# A minibinder for an HI0074 family protein

The target was a nucleotidyltransferase substrate binding protein of the HI0074 family, from Alphaproteobacteria.

Target sequence: MLQTTHLERALKRLKEGWARYLAHSDDEQLRDGLIQRFEFTYEISHKIIKRYLELTSPSPDLYDRMDFADIIRSASEKGILEGDWRQWKKYRDRRNLTSHTYNETNAEIVVEIIPEFIEEVEYFLRKIK

Starting binder sequence: NEKEEEIFEMMDKASKVKQIIASALRQNYRKYKKELKETDSPSSKKKIRKKLRRVARLFSALEKSYSNTMSKLIEELEEQ

Folding the sequences together gives this model.
């Protein structure tokens, strides 16, 4: 049985961080916390998507050798993701950009994707529960 | 279960420590960027640019270390 409670907990924290950030959009500590919650939710999402494919596939060992793009393409083909690889590449690129948010412009660019990412994770959770 | 809560507590502590250090590095980066704009001497600008590169590298290393730690903790969490 796939356990989704950890992703649900991460998503709840991410949504709370988004709401607090919107109320105080000039607060750098709230922005930093929001970006950290995005990083965490992204990492758990990747793990849970892969786990779902493994549990629902006749050949789960195939996913051990797949890169992230192929995992997402498989998930999108199965209808459990709203976005395709093009959208998930954006999420990955913004996740990678978090290493460079010492620059304010980069931090703003990361934050911009978060509501779209929240919607994606909500969609995924609705499809697999 | 107690093990799952211990893992979440470790995640929270790692996140808070990372946030404190990242915030300090970001503040230093902003300070040096301002100094660079206010400085005319080429030799002084060169020294300030070196400080900016050091802060950027430390920030990126911190983020990579944090990401590796969280990945390990997520794996432990999934084993529960």

Every structure and binding effect here was predicted, and none was measured.

## Helix 2 and the target's Thr98–Tyr102 stretch

We began in the binder's helix 2, with p.Glu63His/p.Tyr66Leu. Glu63 lay against target Thr98 and Ser99, close to the like charge of target Glu39, while Tyr66 grazed target Gln36 and Glu39. The pair was predicted to be helpful and became the parent sequence. His63 kept the packing and hydrogen-bonded to Glu39 and Thr98, and Leu66 rested on Gln36. Trading repulsion for hydrogen bonding plausibly helped, although neither replacement was tested alone.

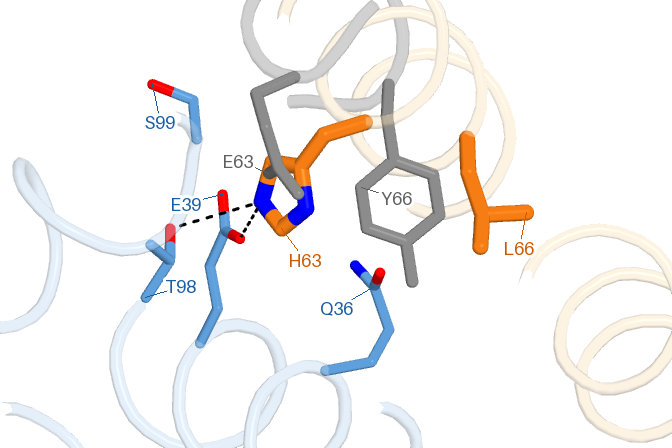
Binder p.Glu63His/p.Tyr66Leu beside target Gln36, Glu39, Thr98 and Ser99, with old side chains gray, new ones orange and target residues blue. The close-ups each come from a single predicted structure, whose polar contacts are dashed; only those that persist from model to model count as bonds in the text.

Next came p.Glu5Asp/p.Arg26Gln/p.Tyr29Phe/p.Met70Ser. In helix 1, Glu5 brushed target Arg9, Arg26 formed salt bridges with target Glu28 and Asp32, and Tyr29 leaned on target Tyr102. In helix 2, Met70 covered target Gln36 and Phe40. This design was predicted to be very harmful. The binder shifted, Gln26 still reached Asp32 but without a charge, and little Ser70 left Phe40. Either loss could have mattered.

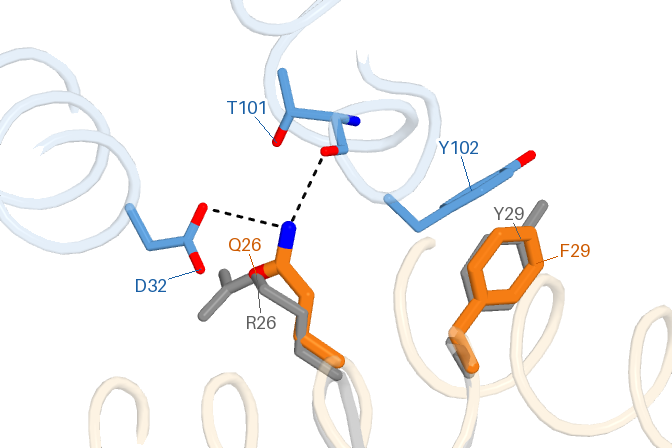
Binder p.Arg26Gln/p.Tyr29Phe near target Asp32, Thr101 and Tyr102, with the old binder overlaid on the new pose.

Now consider p.Phe59Arg alone. The binder's ring sat against target Ser99, Thr101 and Tyr102. The replacement was predicted to be strongly harmful. Arg59 retained only Tyr102, and binder His63 lost its hydrogen bond to target Glu39. A flexible, charged chain probably could not fill the space as the ring had.

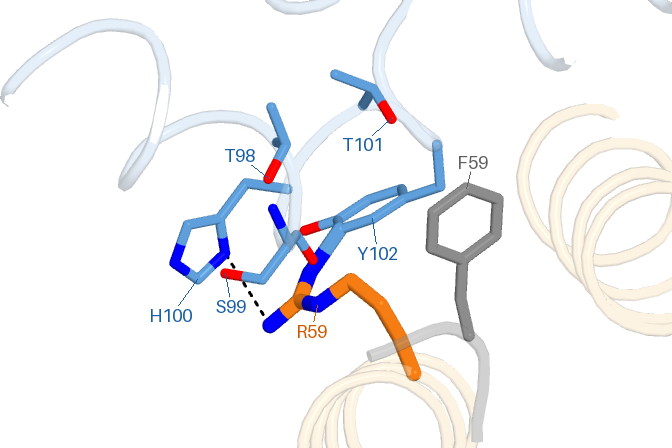
Binder p.Phe59Arg beside target residues Thr98 through Tyr102.

In p.Arg30Lys/p.Phe59Tyr, that same ring changed along with binder Arg30, which paired with target Glu28 and Glu104. Together they were predicted to be harmful. Yet Lys30 kept both salt bridges, and Tyr59 kept the packing while hydrogen-bonding to target Thr101. The contacts offered no clear explanation.

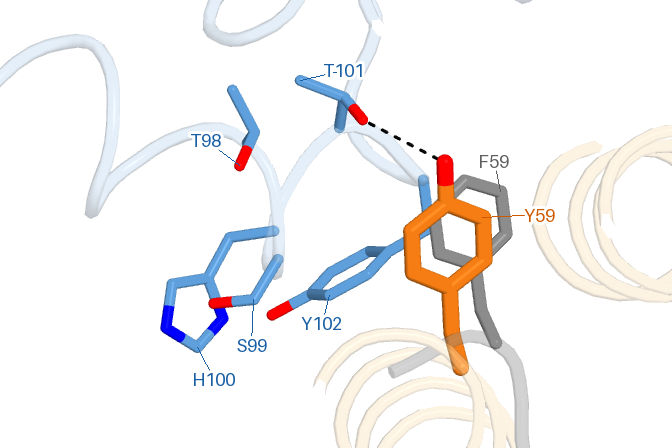
Binder p.Phe59Tyr beside target residues Thr98 through Tyr102.

## Around the target's Glu39

Further along helix 2, p.Ser67Ala removed a hydroxyl that hydrogen-bonded to target Glu39. This small replacement was predicted to be harmful. Ala67 only skimmed Glu39, suggesting that the bond had been useful.

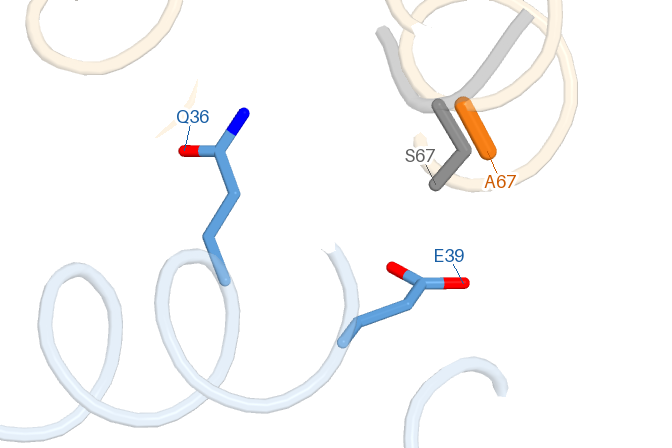
Binder p.Ser67Ala near target Gln36 and Glu39.

What about p.Ser67Asn, which put an amide in place of that bonding hydroxyl? It too was predicted to be harmful. Asn67 made only glancing contact with target Gln36, Glu39 and Arg95. Polarity alone was apparently insufficient, and serine's short reach may have suited the gap.

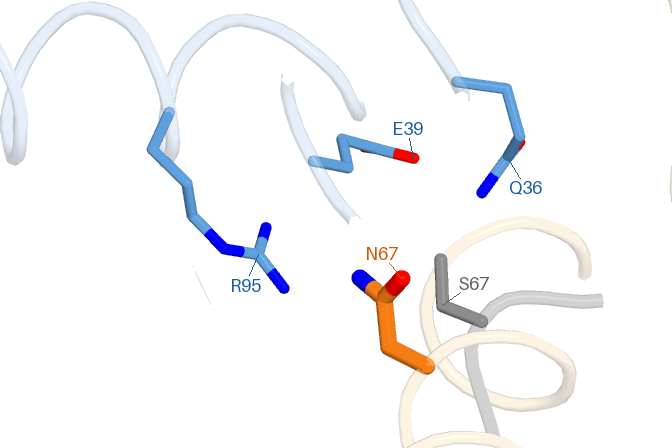
Binder p.Ser67Asn near target Gln36, Glu39 and Arg95.

The design p.Glu4Asn/p.Glu5Met/p.Phe59Val/p.His63Trp spanned both helices. Glu4 packed and hydrogen-bonded with target His6, Glu5 brushed target Arg9, and Phe59 and His63 lined the target's Thr98–Tyr102 stretch. The combination was predicted to be very harmful. Trp63 preserved the hydrogen bonds to target Glu39 and Thr98, but Val59 held only Tyr102, Asn4 scarcely reached His6, and Met5 had no steady partner. Reduced packing at position 59 was one likely contributor.

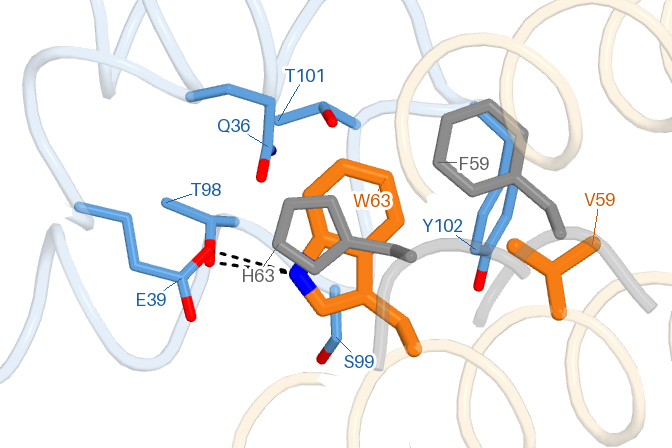
Binder p.His63Trp/p.Phe59Val with target Gln36, Glu39, Thr98, Ser99, Thr101 and Tyr102.

Then came p.Glu5Leu/p.Ser67Met/p.Glu75Arg/p.Glu78Lys. Apart from Ser67, bonded to target Glu39, these binder residues were peripheral: Glu5 grazed target Arg9, Glu78 grazed target His6 and Lys47, and Glu75 had no lasting contact. The set was predicted to be severely harmful. Met67 packed on target Glu39 and Phe40 without the hydrogen bond, and Arg75 brought positive charge near Lys47. Both could have been costly.

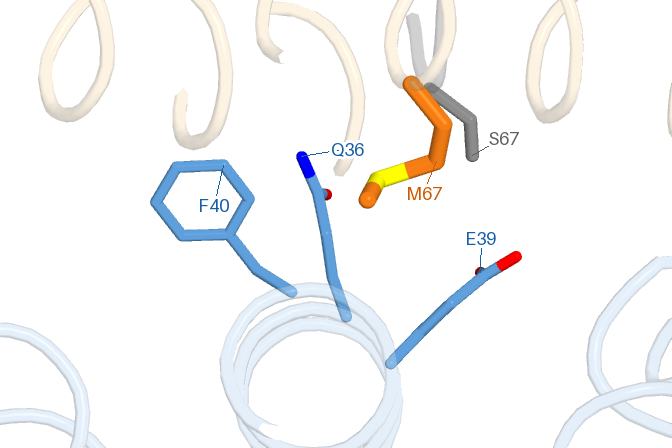
Binder p.Ser67Met beside target Gln36, Glu39 and Phe40.

## The binder's ends and the target's His6 and Arg9

On its own, p.Glu5Asp shortened a binder side chain that just reached target Arg9. It was predicted to be harmless, with no real gain, and the parent sequence stayed. Asp5 did form a salt bridge with Arg9, but such pairs often add little when water competes for both charges.

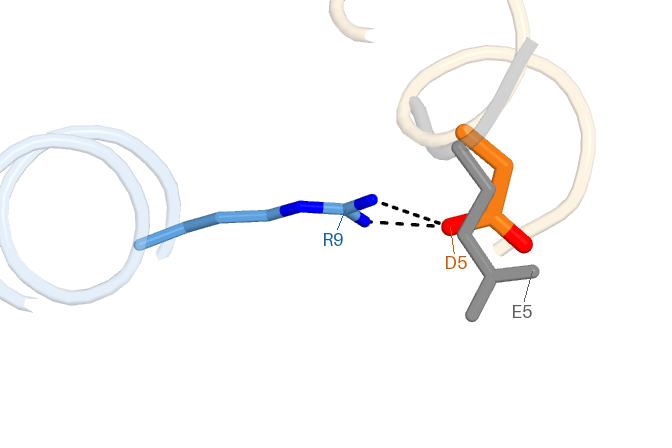
Binder p.Glu5Asp beside target Arg9.

Take p.Phe8Asp/p.Lys18Ser/p.Tyr29Leu/p.Ser67Asn next. Binder Phe8 nestled against target Arg9, Arg13 and Phe40, Lys18 and Ser67 hydrogen-bonded to target Gln36 and Glu39 respectively, and Tyr29 touched target Tyr102. This design was predicted to be highly harmful. Ser18 and Leu29 kept their partners, whereas Asp8 exchanged broad packing for a salt bridge to Arg9. That exchange probably added to the cost already seen with Asn67.

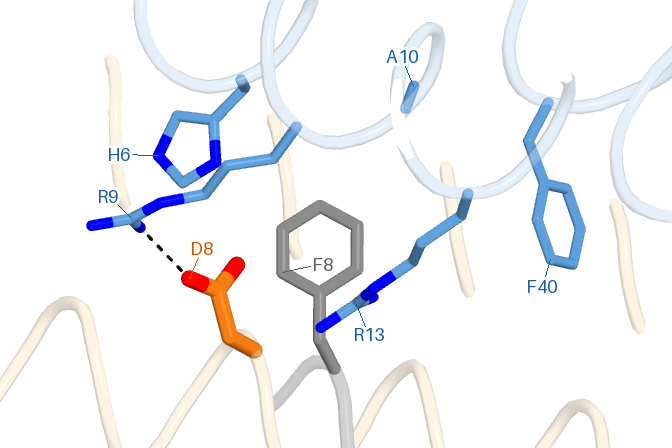
Binder p.Phe8Asp with target His6, Arg9, Ala10, Arg13 and Phe40.

Near the binder's C-terminus, p.Leu77Gln/p.Glu78Trp altered a leucine resting on target His6 and a glutamate skimming target His6 and Lys47. The pair was predicted to be very harmful. Trp78 found target Lys47 and Ile48, but Gln77 made no steady contact, and binder Glu4 lost its hydrogen bond to His6. The new packing perhaps could not make up for a looser hold on His6.

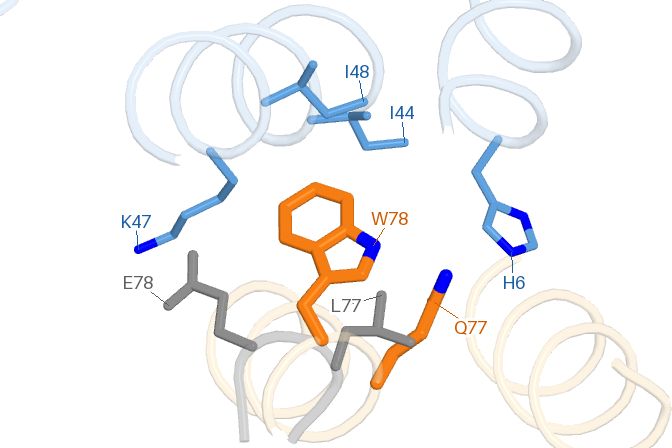
Binder p.Glu78Trp/p.Leu77Gln near target His6, Ile44, Lys47 and Ile48, with the old binder overlaid on the new pose.

## The target's Tyr102 loop and nearby acids

Back across the interface, we had p.Arg26Lys/p.Phe59Tyr. Binder Arg26 bridged target Glu28 and Asp32, bonded to the backbone of target Thr101 and touched target Tyr102, while Phe59 packed on target Ser99, Thr101 and Tyr102. These replacements were predicted to be harmful. Lys26 kept Asp32 and Tyr102 but lost Glu28 and the backbone bond, plausibly because an amine spans fewer partners than a guanidinium group. Tyr59 again bonded to Thr101, and its own effect remained unresolved.

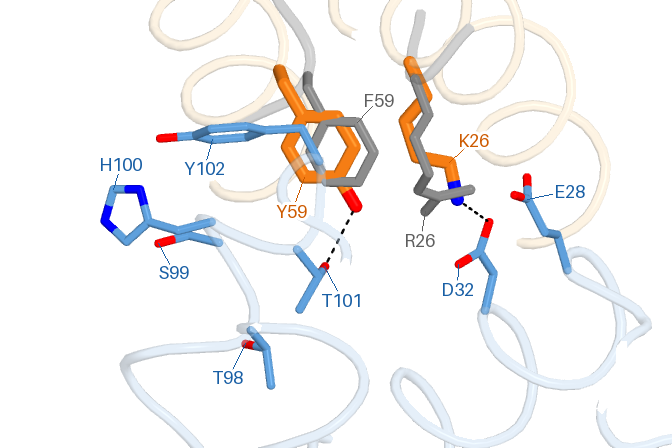
Binder p.Arg26Lys/p.Phe59Tyr with target Glu28, Asp32 and Thr98 through Tyr102.

Both positions changed again in p.Glu4Asp/p.Ser15Phe/p.Arg26Gly/p.Phe59Ile, along with binder Glu4, on target His6, and Ser15, which grazed target Gly33 and Gln36. The result was predicted to be severely harmful. No reliable binding arrangement emerged, so new contacts could not be read. Removing both the arginine and the ring from the Tyr102 loop was a plausible cause.

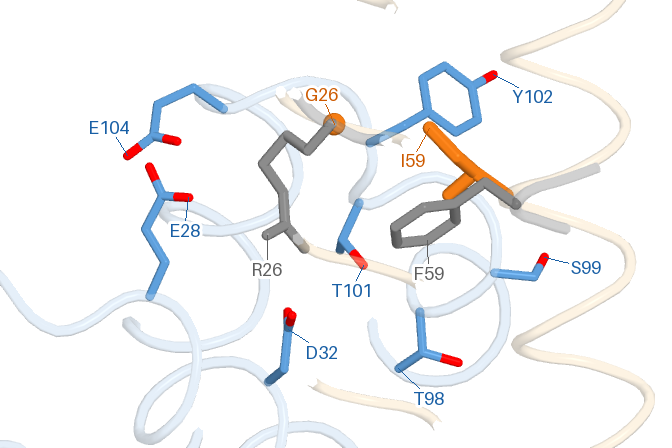
Binder p.Arg26Gly/p.Phe59Ile overlaid on the earlier design's pose, near target Glu28, Asp32, Thr101 and Tyr102.

## Helix 1's tip and helix 2's face

With p.Glu4Met, the binder gave up the glutamate that packed and hydrogen-bonded with target His6. This replacement was predicted to be very helpful, and the design became the parent sequence. Met4 spread across target Thr5, His6 and Arg9, and binder Glu5 now also packed on Arg9. A flexible, nonpolar chain seemed to cover this patch better than a carboxylate.

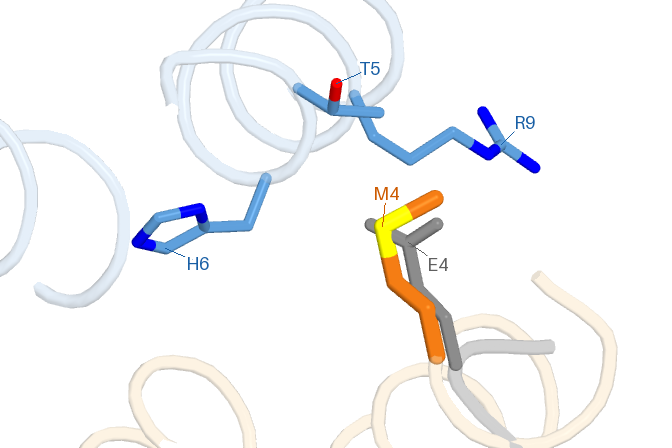
Binder p.Glu4Met with target Thr5, His6 and Arg9.

From there, p.Met4Arg/p.Ser67Glu changed that methionine and binder Ser67, which by now only brushed target Arg95. The design was predicted to be strongly harmful. The binder moved, and Arg4 lay on target Gln3 and His6, having left Thr5 and Arg9. Glu67 paired with Arg95 but approached target Glu43. Lost packing and charge repulsion may both have contributed.

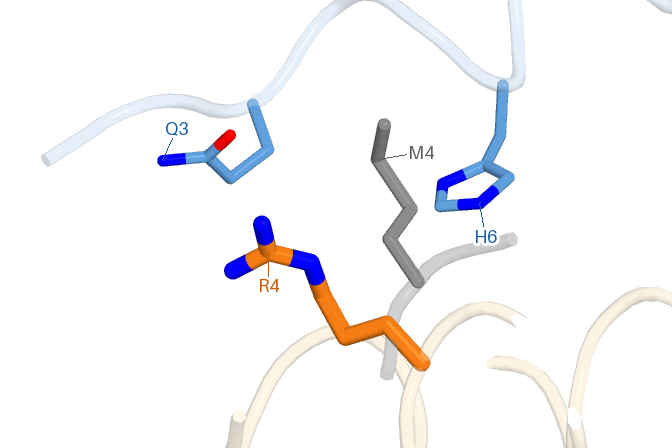
Binder p.Met4Arg near target Gln3 and His6, with the old binder overlaid on the new pose.

In p.Met4Glu/p.Glu9Lys/p.His63Glu/p.Met70Leu, two binder positions returned to their starting residues. Met4 had covered target Thr5, His6 and Arg9, and His63 had bonded to target Glu39 and Thr98. Met70 touched target Glu39 and Phe40, while Glu9 had no steady partner. This set was predicted to be very harmful. Glu4 held only His6, Glu63 again faced Glu39's like charge, and Leu70 kept just Phe40. The reversals probably explained much of the decline.

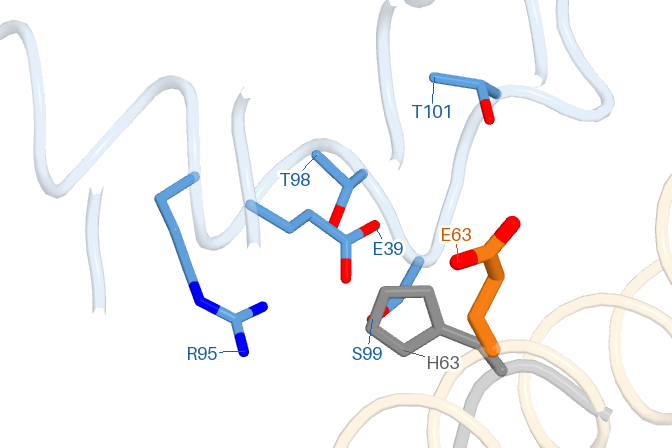
Binder p.His63Glu with target Glu39, Arg95, Thr98, Ser99 and Thr101.

Now take p.Glu5Asp/p.Ala56Val/p.Ser60Arg/p.Leu66Tyr. Binder Glu5 paired with target Arg9 and Arg13, Ala56 touched target Tyr102, Ser60 had no stable contact, and Leu66 grazed target Gln36. The combination was predicted to be helpful and became the parent sequence. Arg60 hydrogen-bonded to target Ser99 and His100 and lay against the latter. Val56 stayed on Tyr102, the restored Tyr66 packed on Gln36, and Asp5 kept Arg9. Arginine's added reach was an appealing explanation, but no design isolated it.

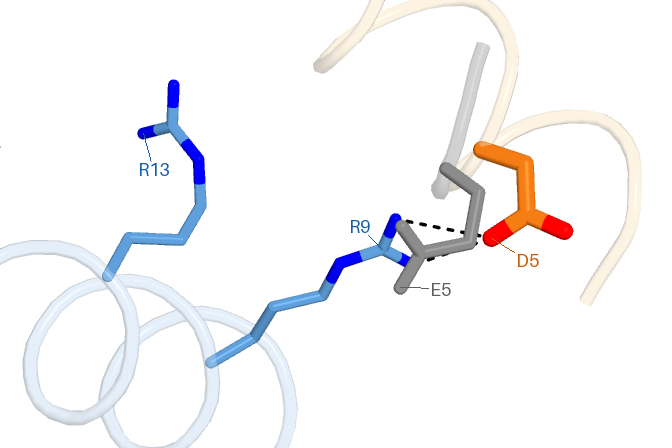
Binder p.Glu5Asp near target Arg9 and Arg13.

The design p.Arg26Phe/p.Arg60Tyr/p.His63Arg/p.Ser67Leu changed the binder's polar partners for target Glu28 and Asp32 (Arg26), Ser99 and His100 (Arg60), and Glu39 and Thr98 (His63), plus Ser67, which skimmed target Arg95. It was predicted to be highly harmful. The binder shifted, Phe26 kept only target Tyr102, and Tyr60 lost steady contact. Arg63 bonded to Ser99 instead, and Leu67 merely brushed Glu39. Dismantling so much of the polar network was the likely cause.

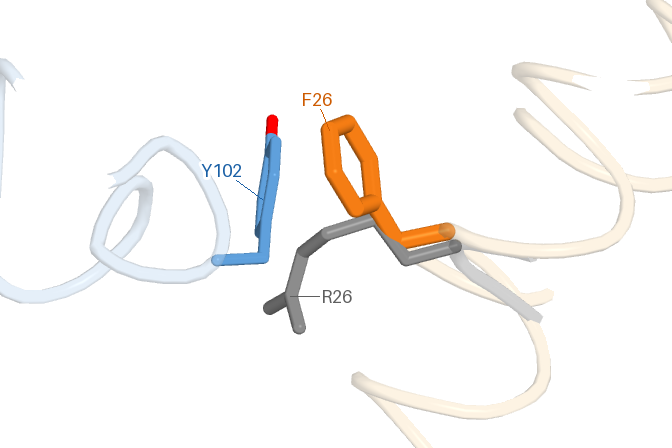
Binder p.Arg26Phe beside target Tyr102, with the old binder overlaid on the new pose.

## The whole interface

The best design carried p.Glu4Met/p.Glu5Asp/p.Ala56Val/p.Ser60Arg/p.Glu63His relative to the start. Together these replacements were predicted to be very helpful, and the interface was modelled with confidence.

Final binder sequence: NEKMDEIFEMMDKASKVKQIIASALRQNYRKYKKELKETDSPSSKKKIRKKLRRVVRLFRALHKSYSNTMSKLIEELEEQ

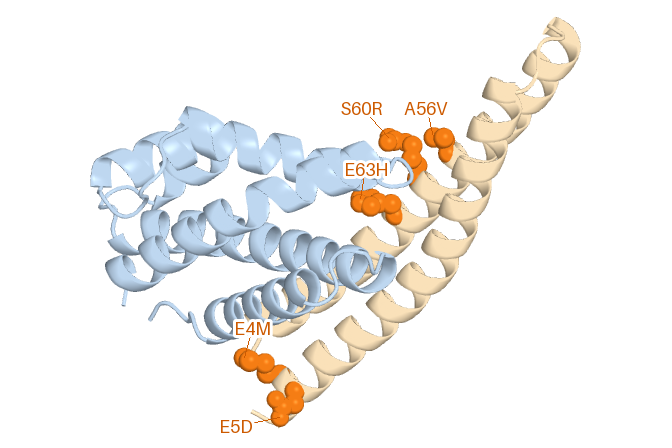
The final complex, with the target pale blue, the binder pale orange and side chains that differ from the start shown as orange spheres.

So what did this target want? The clearest predictions, from single replacements, favored nonpolar methionine at binder position 4, over target Thr5 and His6, phenylalanine at 59, against target Ser99, Thr101 and Tyr102, and small, polar serine at 67, near target Glu39 and Arg95. Either acid served at position 5, opposite target Arg9.

Combined replacements gave less certain support for hydrophobic Phe8, Met70 and Leu77 on the binder, around target Phe40 and His6. They also favored arginine at 26 and 30, facing the target's acidic Glu28, Asp32 and Glu104, a long hydrogen-bond donor such as arginine at 60, beside target His100, and histidine at 63, bonding to target Glu39 and Thr98.

The predictions argued against acids beside target Glu39 or Glu43, positive charge beside target Lys47, and trading broad packing for a lone salt bridge. An added contact was often no improvement when an established one disappeared with it.